The starting design was a 115-residue nanobody modelled against a loop-rich face of an inorganic pyrophosphatase from Actinomycetes. All structures and outcomes described here were computed, and none was measured in the laboratory. Residues are numbered sequentially along each chain, not by an antibody scheme.

Target sequence: MTGTSDRYFAALDELVGTSRVVIDRPAGTAHPRVPQAIYPLDYGYLDGTTGGDGDGIDVFVGVEEGLGVVGVLLTADVAKRDVEVKVLLDCSALEIVAARAFVSEVLEIGGVLVRRSPEREQAG

Starting nanobody: QVQLVESGGALVQPGGSLRLSCAASGFTLSGTASRWYRQAPGKEREWVAGMNELVGLTSYEDSVKGRFTISRDDARNTVYLQMNSLKPEDTAVYYCNVYGDGDYWGQGTQVTVSS

Predicted complex (target, then binder):
């Protein structure tokens, strides 16, 4: 049963490890279309990958480097007719809460957090 | 023109303390995420500590937890790394890193812990 989510996150580990992380919305900067919305942590994409929108897979990057992929935010934006996966990379528990709140409460996009299981973390 | 300049590296005995500084110019540190890295000779650069002021977070690599403290002084536009109970394995060049409107690194400051 639990092996299925392990494979999903292991695949994300490989995508992150083989892609360049590009930050184009650093922490403290305003969202380009919602100027009062301030990114609570670094945000960007995995260069060389394809996300739901045809651009690179979106990523929030925390300050706890070496922690790895800790979860994803699944977003559904009815106005854009779009669903996406946003990877949570190197995010502490506080940064995960902040990223979810930013998406759900500040940007008002439907978002679901899927945390990676701590008991299932596999050393590579 | 954006610049990060580290200082405070020195030769110290085991058990000693140092405070490293990373002074930023050309941009404001307030609201950004800051990190310290280190690189020992012949080794890859490794993350040591990070802070995200917007969420009130500091975090540390396991081997330095309880000994090192990252902090920031917004009035001086400077990030600090207070290093206590230094060990020989802490010997490295220490770099600060800030993501601003680009990825910025300092030149590094040498810390040597030796009897």
């Amino acid at each position: 049963m639990t092996g299925t989510s392990d494979r999903y996150f292991a695949a994300l580990d490989e995508l992150v490890g083989t892609s360049r992380v590009v930050i184009d919305r650093p922490a403290g900067t305003a969202h380009p279309r919602v100027p009062q919305a301030i990114y609570p942590l670094d945000y960007g994409y995995l260069d060389g990958t394809t996300g739901g929108d045809g651009d690179g897979i979106d990523v929030f990057v925390g300050v706890e480097e070496g922690l790895g992929v800790v979860g994803v935010l699944l977003t559904a934006d009815v106005a854009k007719r779009d669903v996406e996966v946003k990877v949570l990379l190197d995010c502490s528990a506080l940064e995960i809460v902040a990223a979810r709140a930013f998406v759900s409460e500040v940007l008002e996009i439907g978002g679901v957090l899927v945390r990676r299981s701590p008991e299932r973390e596999q050393a590579g | 023109q954006v610049q990060l300049v580290e200082s405070g590296g020195a030769l110290v005995q085991p058990g000693g303390s140092l405070r490293l500084s990373c002074a930023a110019s050309g941009f404001t540190l307030s609201g950004t995420a800051s990190r310290w890295y280190r690189q020992a000779p012949g080794k890859e650069r490794e993350w040591v500590a990070g802070m995200n002021e917007l969420v009130g977070l500091t975090s540390y690599e396991d081997s330095v937890k309880g000994r090192f403290t990252i902090s920031r002084d917004d009035a001086r536009n400077t990030v600090y790394l207070q290093m206590n109970s230094l060990k020989p394995e802490d010997t490295a060049v220490y770099y600060c890193n800030v993501y601003g409107d680009g990825d910025y690194w300092g030149q590094g400051t040498q810390v040597t812990v030796s009897s």

From the binder's CDR1, Gly31 made a backbone hydrogen bond with target Gly28, while Arg35 formed a salt bridge with Asp42, hydrogen bonded to the backbone of Gly62 and lay against Val63. Framework residues Tyr37 and Trp47 met the target's stretch from Val63 to Glu65. In CDR2, Asn52, Leu54, Leu57 and Ser59 spread across target Ala27, Pro40, Val63, Glu64, Ser92 and Glu95. From CDR3, Tyr99 rested on target Ile23 and Asp42.

Each mutant carried one substitution in the binder and was compared with the template, meaning the best design up to that point.

The first mutant had alanine in place of Leu57, which had rested against target Val63, Ser92 and Glu95. As a result, predicted affinity rose sharply, and this mutant became the template. Ala57 touched only Glu95, and nearby binder Val55 now leaned on target Pro40 and Leu41. Hydrogen bonds from binder Trp47 to the Val63 backbone and from binder Asn52 to Glu95 disappeared. The smaller side chain may have let CDR2 settle differently, with a nonpolar contact that outweighed those bonds.

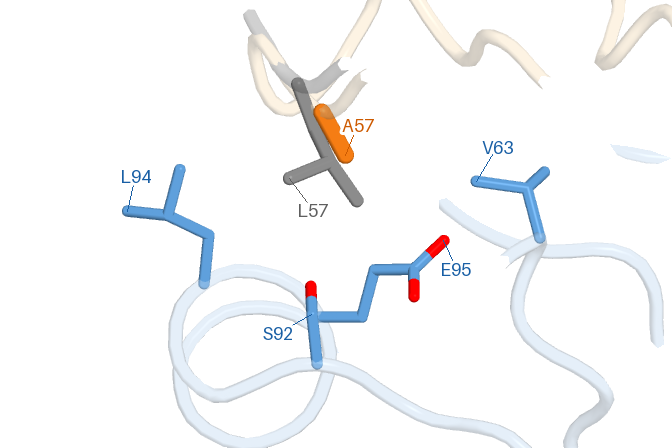
Alanine in place of Leu57, with the old side chain gray, the new one orange, and target Val63, Ser92, Leu94 and Glu95 blue. Here and below, any dashes link polar atoms that lie close in one sampled model; some don't hold up in repeat predictions, and the text doesn't count them.

Next came glycine in place of Ala33, a CDR1 residue that grazed target Ala27, Asp42 and Val63. This mutant seemed, in the model, to bind far less strongly than the template. It could not be placed reliably on the target, so no new contacts could be read. Losing the methyl group may have left a gap or loosened the loop.

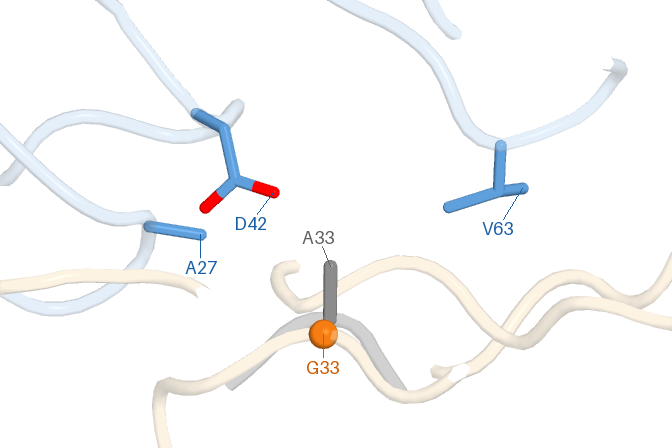
Glycine in place of Ala33, overlaid on the template's pose by target Ala27, Asp42 and Val63.

Another mutant had serine in place of Gly50, which lay in CDR2 just within reach of target Val63. With serine there, the binder ended up with much worse predicted binding and no dependable position. Possibly even a small side chain crowded the valine.

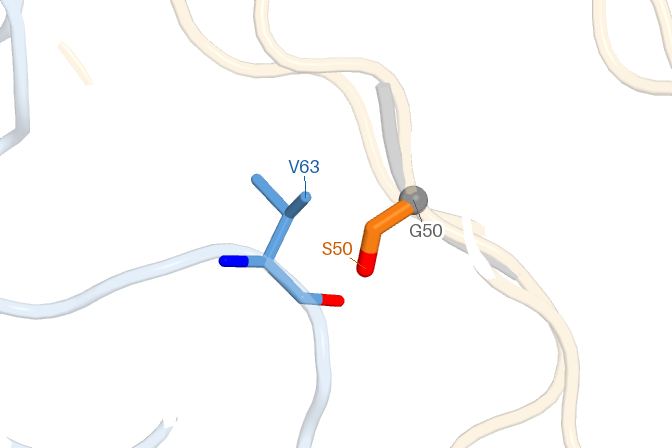
Serine in place of Gly50, overlaid on the template's pose by target Val63.

Valine was then tried in place of Ala33, the residue lightly touching target Ala27, Asp42 and Val63. Following this substitution, the binder was expected to bind far less tightly, and its placement was uncertain. Since both a smaller and a larger residue fared badly, the space probably suited a single methyl group.

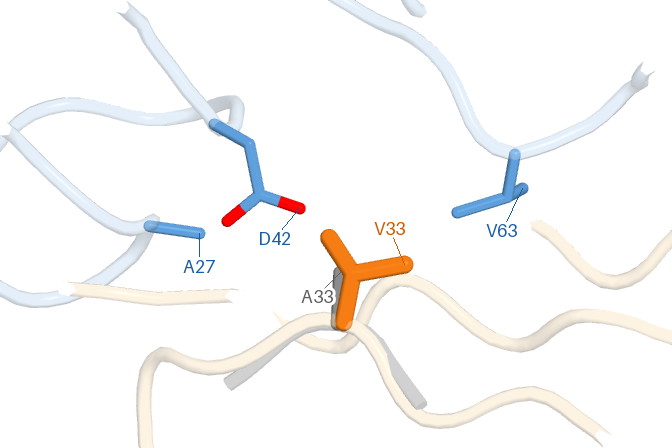
Valine in place of Ala33, overlaid on the template's pose by target Ala27, Asp42 and Val63.

Valine was also put in place of Gly50, at the edge of target Val63. Were the binder to take this on, the model indicated, the result would be a large loss of binding. No trustworthy complex emerged. Polar serine and nonpolar valine had fared alike, suggesting a lack of room or a backbone shape that needed glycine.

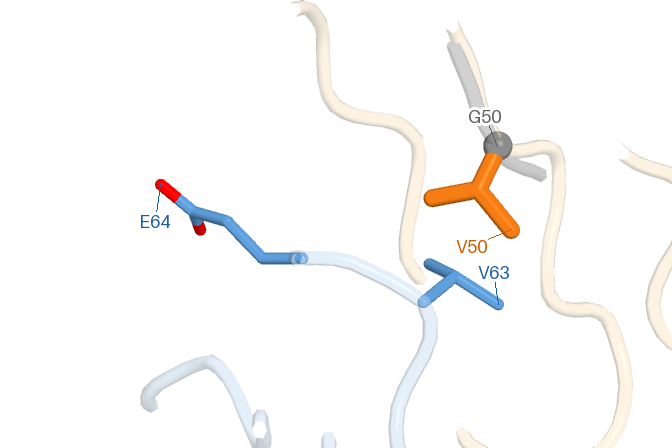
Valine in place of Gly50, overlaid on the template's pose by target Val63 and Glu64.

The next mutant had phenylalanine in place of Ser59, a CDR2 residue lying against target Glu64. The substitution left the predicted hold on the target much looser than the template's, with no well-defined arrangement. A bulky, nonpolar ring was probably a poor neighbor for the charged glutamate.

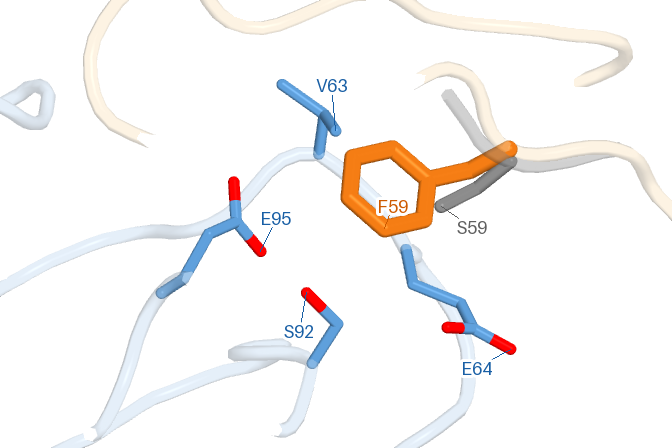
Phenylalanine in place of Ser59, overlaid on the template's pose by target Val63, Glu64, Ser92 and Glu95.

Tryptophan went in place of Gly56, which had only brushed target Leu94. As a result, computed affinity fell steeply, and the binder's position became unclear. So slight a contact did not explain the loss, though the CDR2 turn may have relied on backbone angles that glycine adopts most easily.

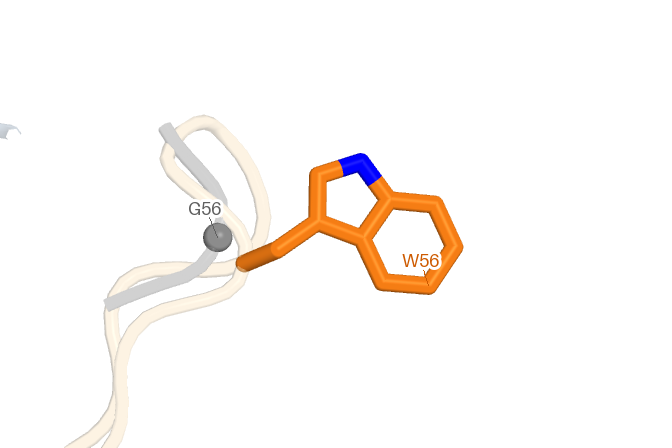
Tryptophan in place of Gly56, overlaid on the template's pose, with no target residue near enough to draw.

In CDR1, asparagine was put in place of Thr32, which made glancing contact with target Ala27. The mutant appeared in the prediction to bind much less strongly than the template. It had no reliable docking position, and threonine's faint contact offered no clear reason.

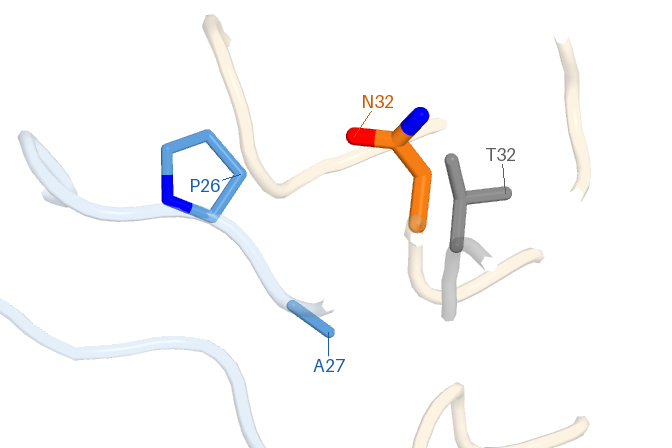
Asparagine in place of Thr32, overlaid on the template's pose by target Pro26 and Ala27.

Another mutant had threonine in place of Asn52, which hydrogen bonded to the backbone of target Pro40. Here the binder ended up binding far worse in the model, and its orientation was in doubt. Threonine is also polar, but it is shorter and branched, and it probably could not reach the backbone as the amide had.

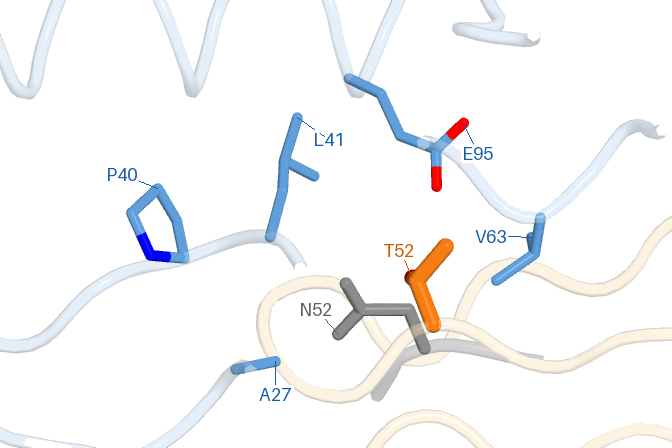
Threonine in place of Asn52, overlaid on the template's pose by target Ala27, Pro40, Leu41, Val63 and Glu95.

Tyrosine was tried in place of Ser59, the neighbor of target Glu64. Following the substitution, the binder was predicted to bind much less tightly, and no credible complex formed. Tyrosine offered a hydroxyl, as serine did, yet fared like phenylalanine, which pointed to the bulk of the ring as the likely trouble.

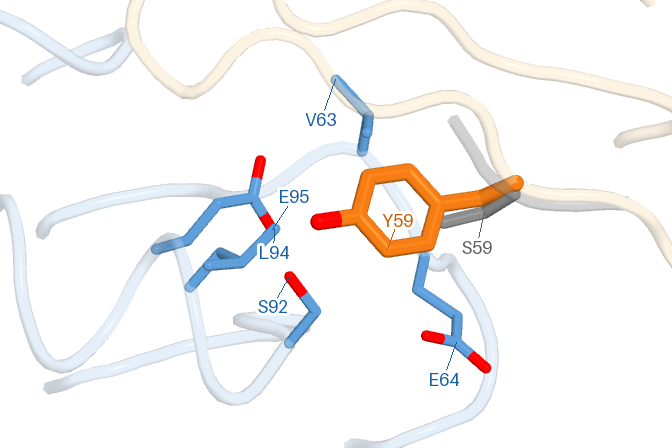
Tyrosine in place of Ser59, overlaid on the template's pose by target Val63, Glu64, Ser92, Leu94 and Glu95.

Next was glycine in place of Leu54, whose side chain sat on target Pro40. Were the binder to adopt it, the expected result would be a severe loss of binding. The model could not settle on a placement. Glycine presumably uncovered the proline's nonpolar ring and made CDR2 more flexible as well.

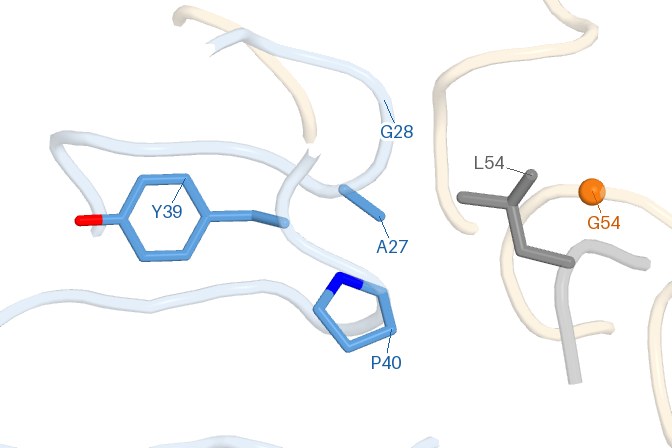
Glycine in place of Leu54, overlaid on the template's pose by target Ala27, Gly28, Tyr39 and Pro40.

Proline was put in place of Arg35, which paired with target Asp42 and hydrogen bonded to the Gly62 backbone. This left the modelled grip far looser than the template's, with no dependable binding geometry. Proline could supply neither interaction, and it may also have distorted the binder's backbone.

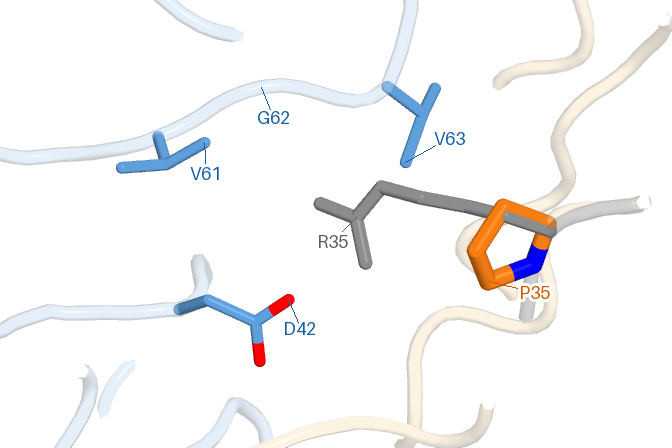
Proline in place of Arg35, overlaid on the template's pose by target Asp42, Val61, Gly62 and Val63.

Proline was also tried in place of Gly31, which in this template only skimmed target Ala27 and Gly28. After the substitution, predicted affinity held about level, and the template was kept. Pro31 made no lasting contact with the target, and binder Val55 drew away from Leu41. Position 31 apparently contributed little in this template, so a rigid residue cost little.

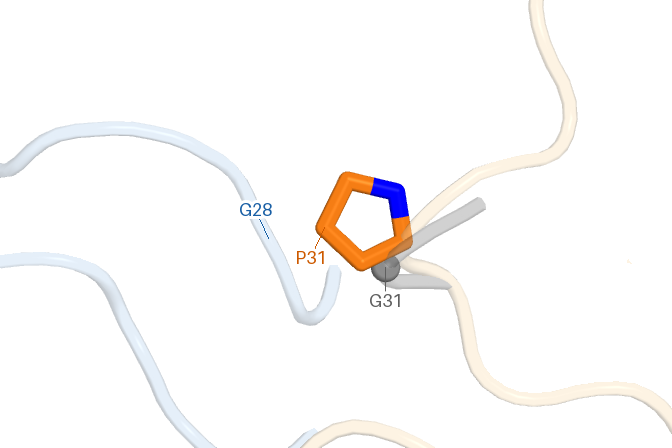
Proline in place of Gly31, shown with target Gly28.

The next mutant had tryptophan in place of Thr32, on the fringe of target Ala27. It seemed from the computation to bind far less strongly than the template, and it could not be positioned with any certainty. The large ring might have been hard to accommodate, but size would not explain the similar result with asparagine.

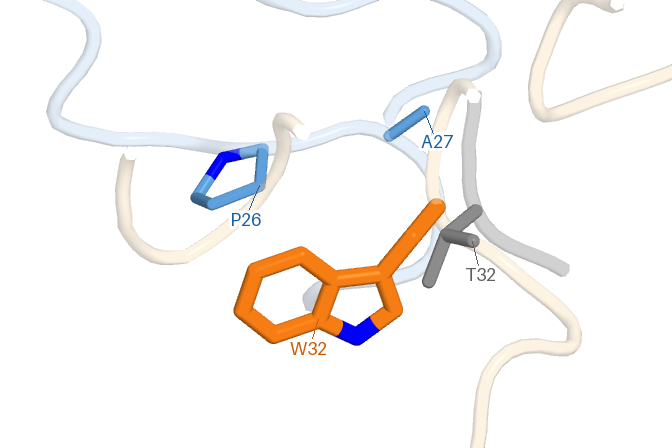
Tryptophan in place of Thr32, overlaid on the template's pose by target Pro26 and Ala27.

Glutamine went in place of Arg35, the partner of target Asp42 and the Gly62 backbone. As for this mutant, it ended up with far worse predicted binding and no convincing placement. Glutamine can donate hydrogen bonds and is easy on a backbone, so its result alongside proline's suggested that arginine's charge and reach were what mattered.

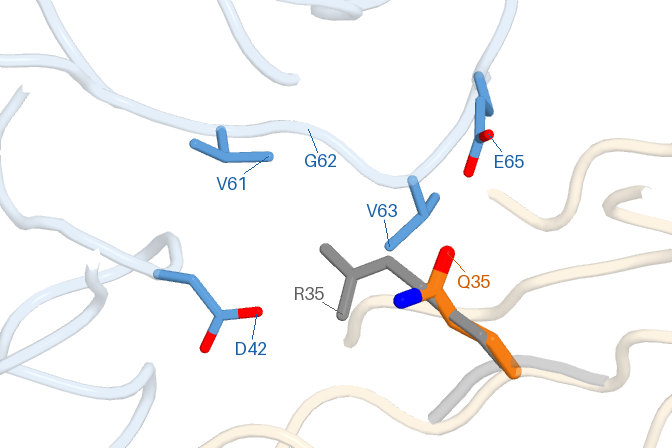
Glutamine in place of Arg35, overlaid on the template's pose by target Asp42, Val61, Gly62, Val63 and Glu65.

In CDR3, arginine was put in place of Tyr99, which lay across target Ile23, Pro26 and Asp42. Following this substitution, the binder was expected to bind less tightly, and the template stayed. Arg99 kept the Ile23 contact and formed a salt bridge with Asp42, but no longer covered Pro26. Elsewhere, binder Ser59 gained a hydrogen bond to Glu64 and Val55 lost touch with Leu41. The new polar bonds apparently did not repay the loss of the flat ring, perhaps because Asp42 already had a partner in Arg35.

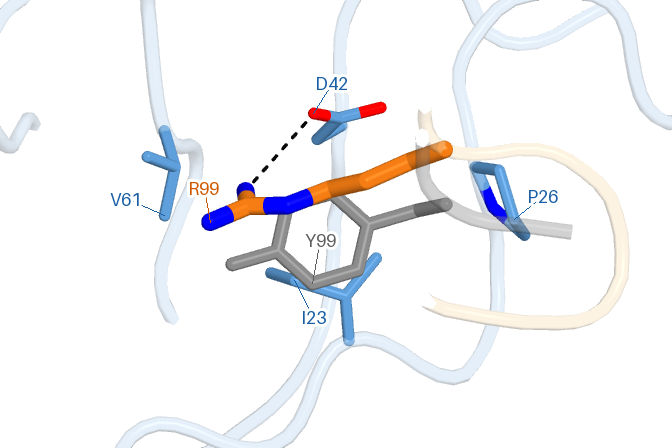
Arginine in place of Tyr99, shown with target Ile23, Pro26, Asp42 and Val61.

Another mutant had lysine in place of Thr32, again at the light contact with target Ala27. Were the binder to take it on, the prediction ran, the result would be an improvement in binding, and this mutant became the template. Lys32 still only grazed Ala27, and binder Val55 gave up its contact with Leu41, so the contacts did not explain the gain. A flexible, positive side chain may have suited this acidic target in a way that neutral asparagine and tryptophan could not.

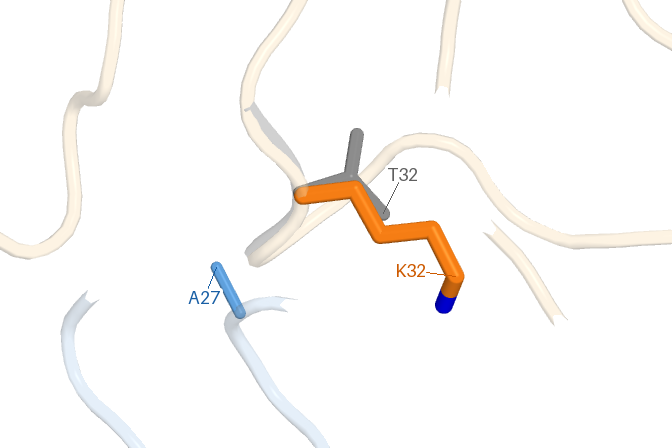
Lysine in place of Thr32, shown with target Ala27.

On that template, arginine was tried in place of Met51, a CDR2 residue in marginal contact with target Val63. The substitution left the computed hold much looser, and the binder's location was unresolved. This position usually faces into a nanobody's own fold, where a charge could have unsettled CDR2.

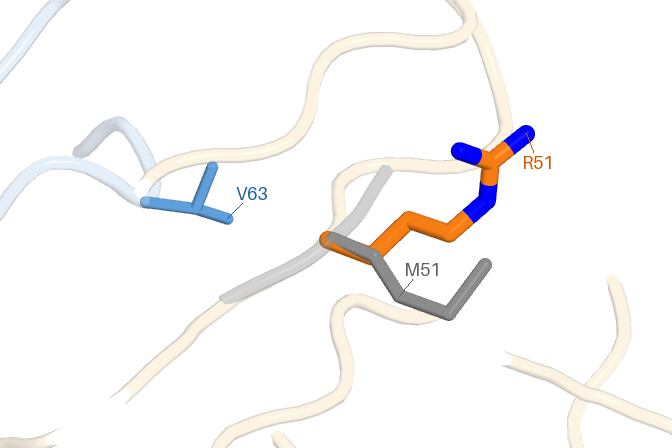
Arginine in place of Met51, overlaid on the template's pose by target Val63.

Asparagine was put in place of Asp103, a CDR3 residue with no persistent target contact. As a result, predicted affinity dropped greatly, and no reliable complex was found. Nothing at the interface accounted for this, though the aspartate may have helped to shape CDR3.

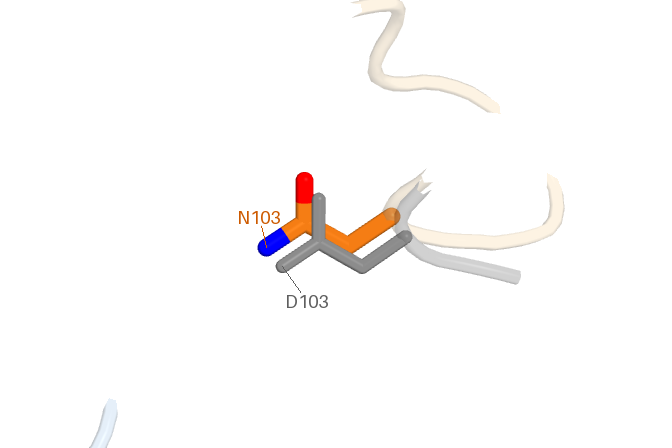
Asparagine in place of Asp103, overlaid on the template's pose, with no target residue near enough to draw.

The best design overall carried alanine in place of Leu57 and lysine in place of Thr32. It was predicted to bind far better than the starting nanobody, with a well-defined interface. In it, binder Val55 nestled against target Pro40, Leu94, Glu95 and Ala98, Ser59 hydrogen bonded to the Val63 backbone, and Gly31 again showed its backbone bond with Gly28.

Final nanobody: QVQLVESGGALVQPGGSLRLSCAASGFTLSGKASRWYRQAPGKEREWVAGMNELVGATSYEDSVKGRFTISRDDARNTVYLQMNSLKPEDTAVYYCNVYGDGDYWGQGTQVTVSS

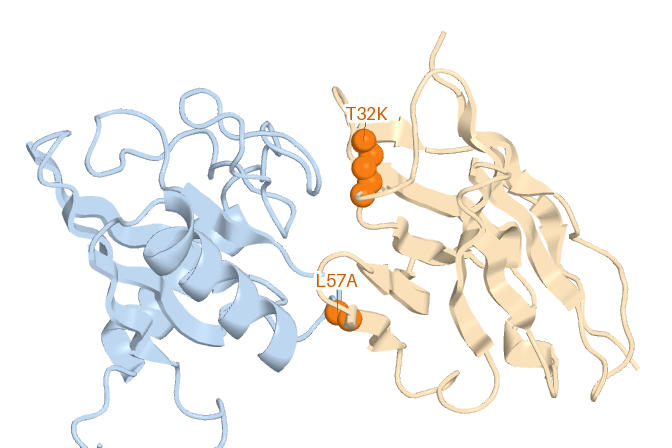
The whole final complex, with the target pale blue, the binder pale orange and the side chains that differ from the start as orange spheres.

For this target, the predictions favored a binder with arginine at position 35 to engage target Asp42 and Gly62, and an aromatic ring at 99 over Ile23. Around target Pro40, they favored asparagine at 52 for the backbone hydrogen bond and nonpolar cover from leucine at 54. Binder Val55 added to that cover, and Tyr37 and Trp47 lined the target's Glu64 and Glu65 stretch, although these three were never varied.

Near target Val63, Glu64 and Glu95, the predictions preferred small binder residues: alanine at 33 and 57, glycine at 50 and serine at 59. Lysine was the best residue tried at 32. The models argued against adding bulk at 33, 50, 56 or 59, putting glycine at 33 or 54, and trading the ring at 99 for another salt bridge. They also advised against assuming that a residue with little target contact was free to change, as binder Gly56, Met51 and Asp103 showed.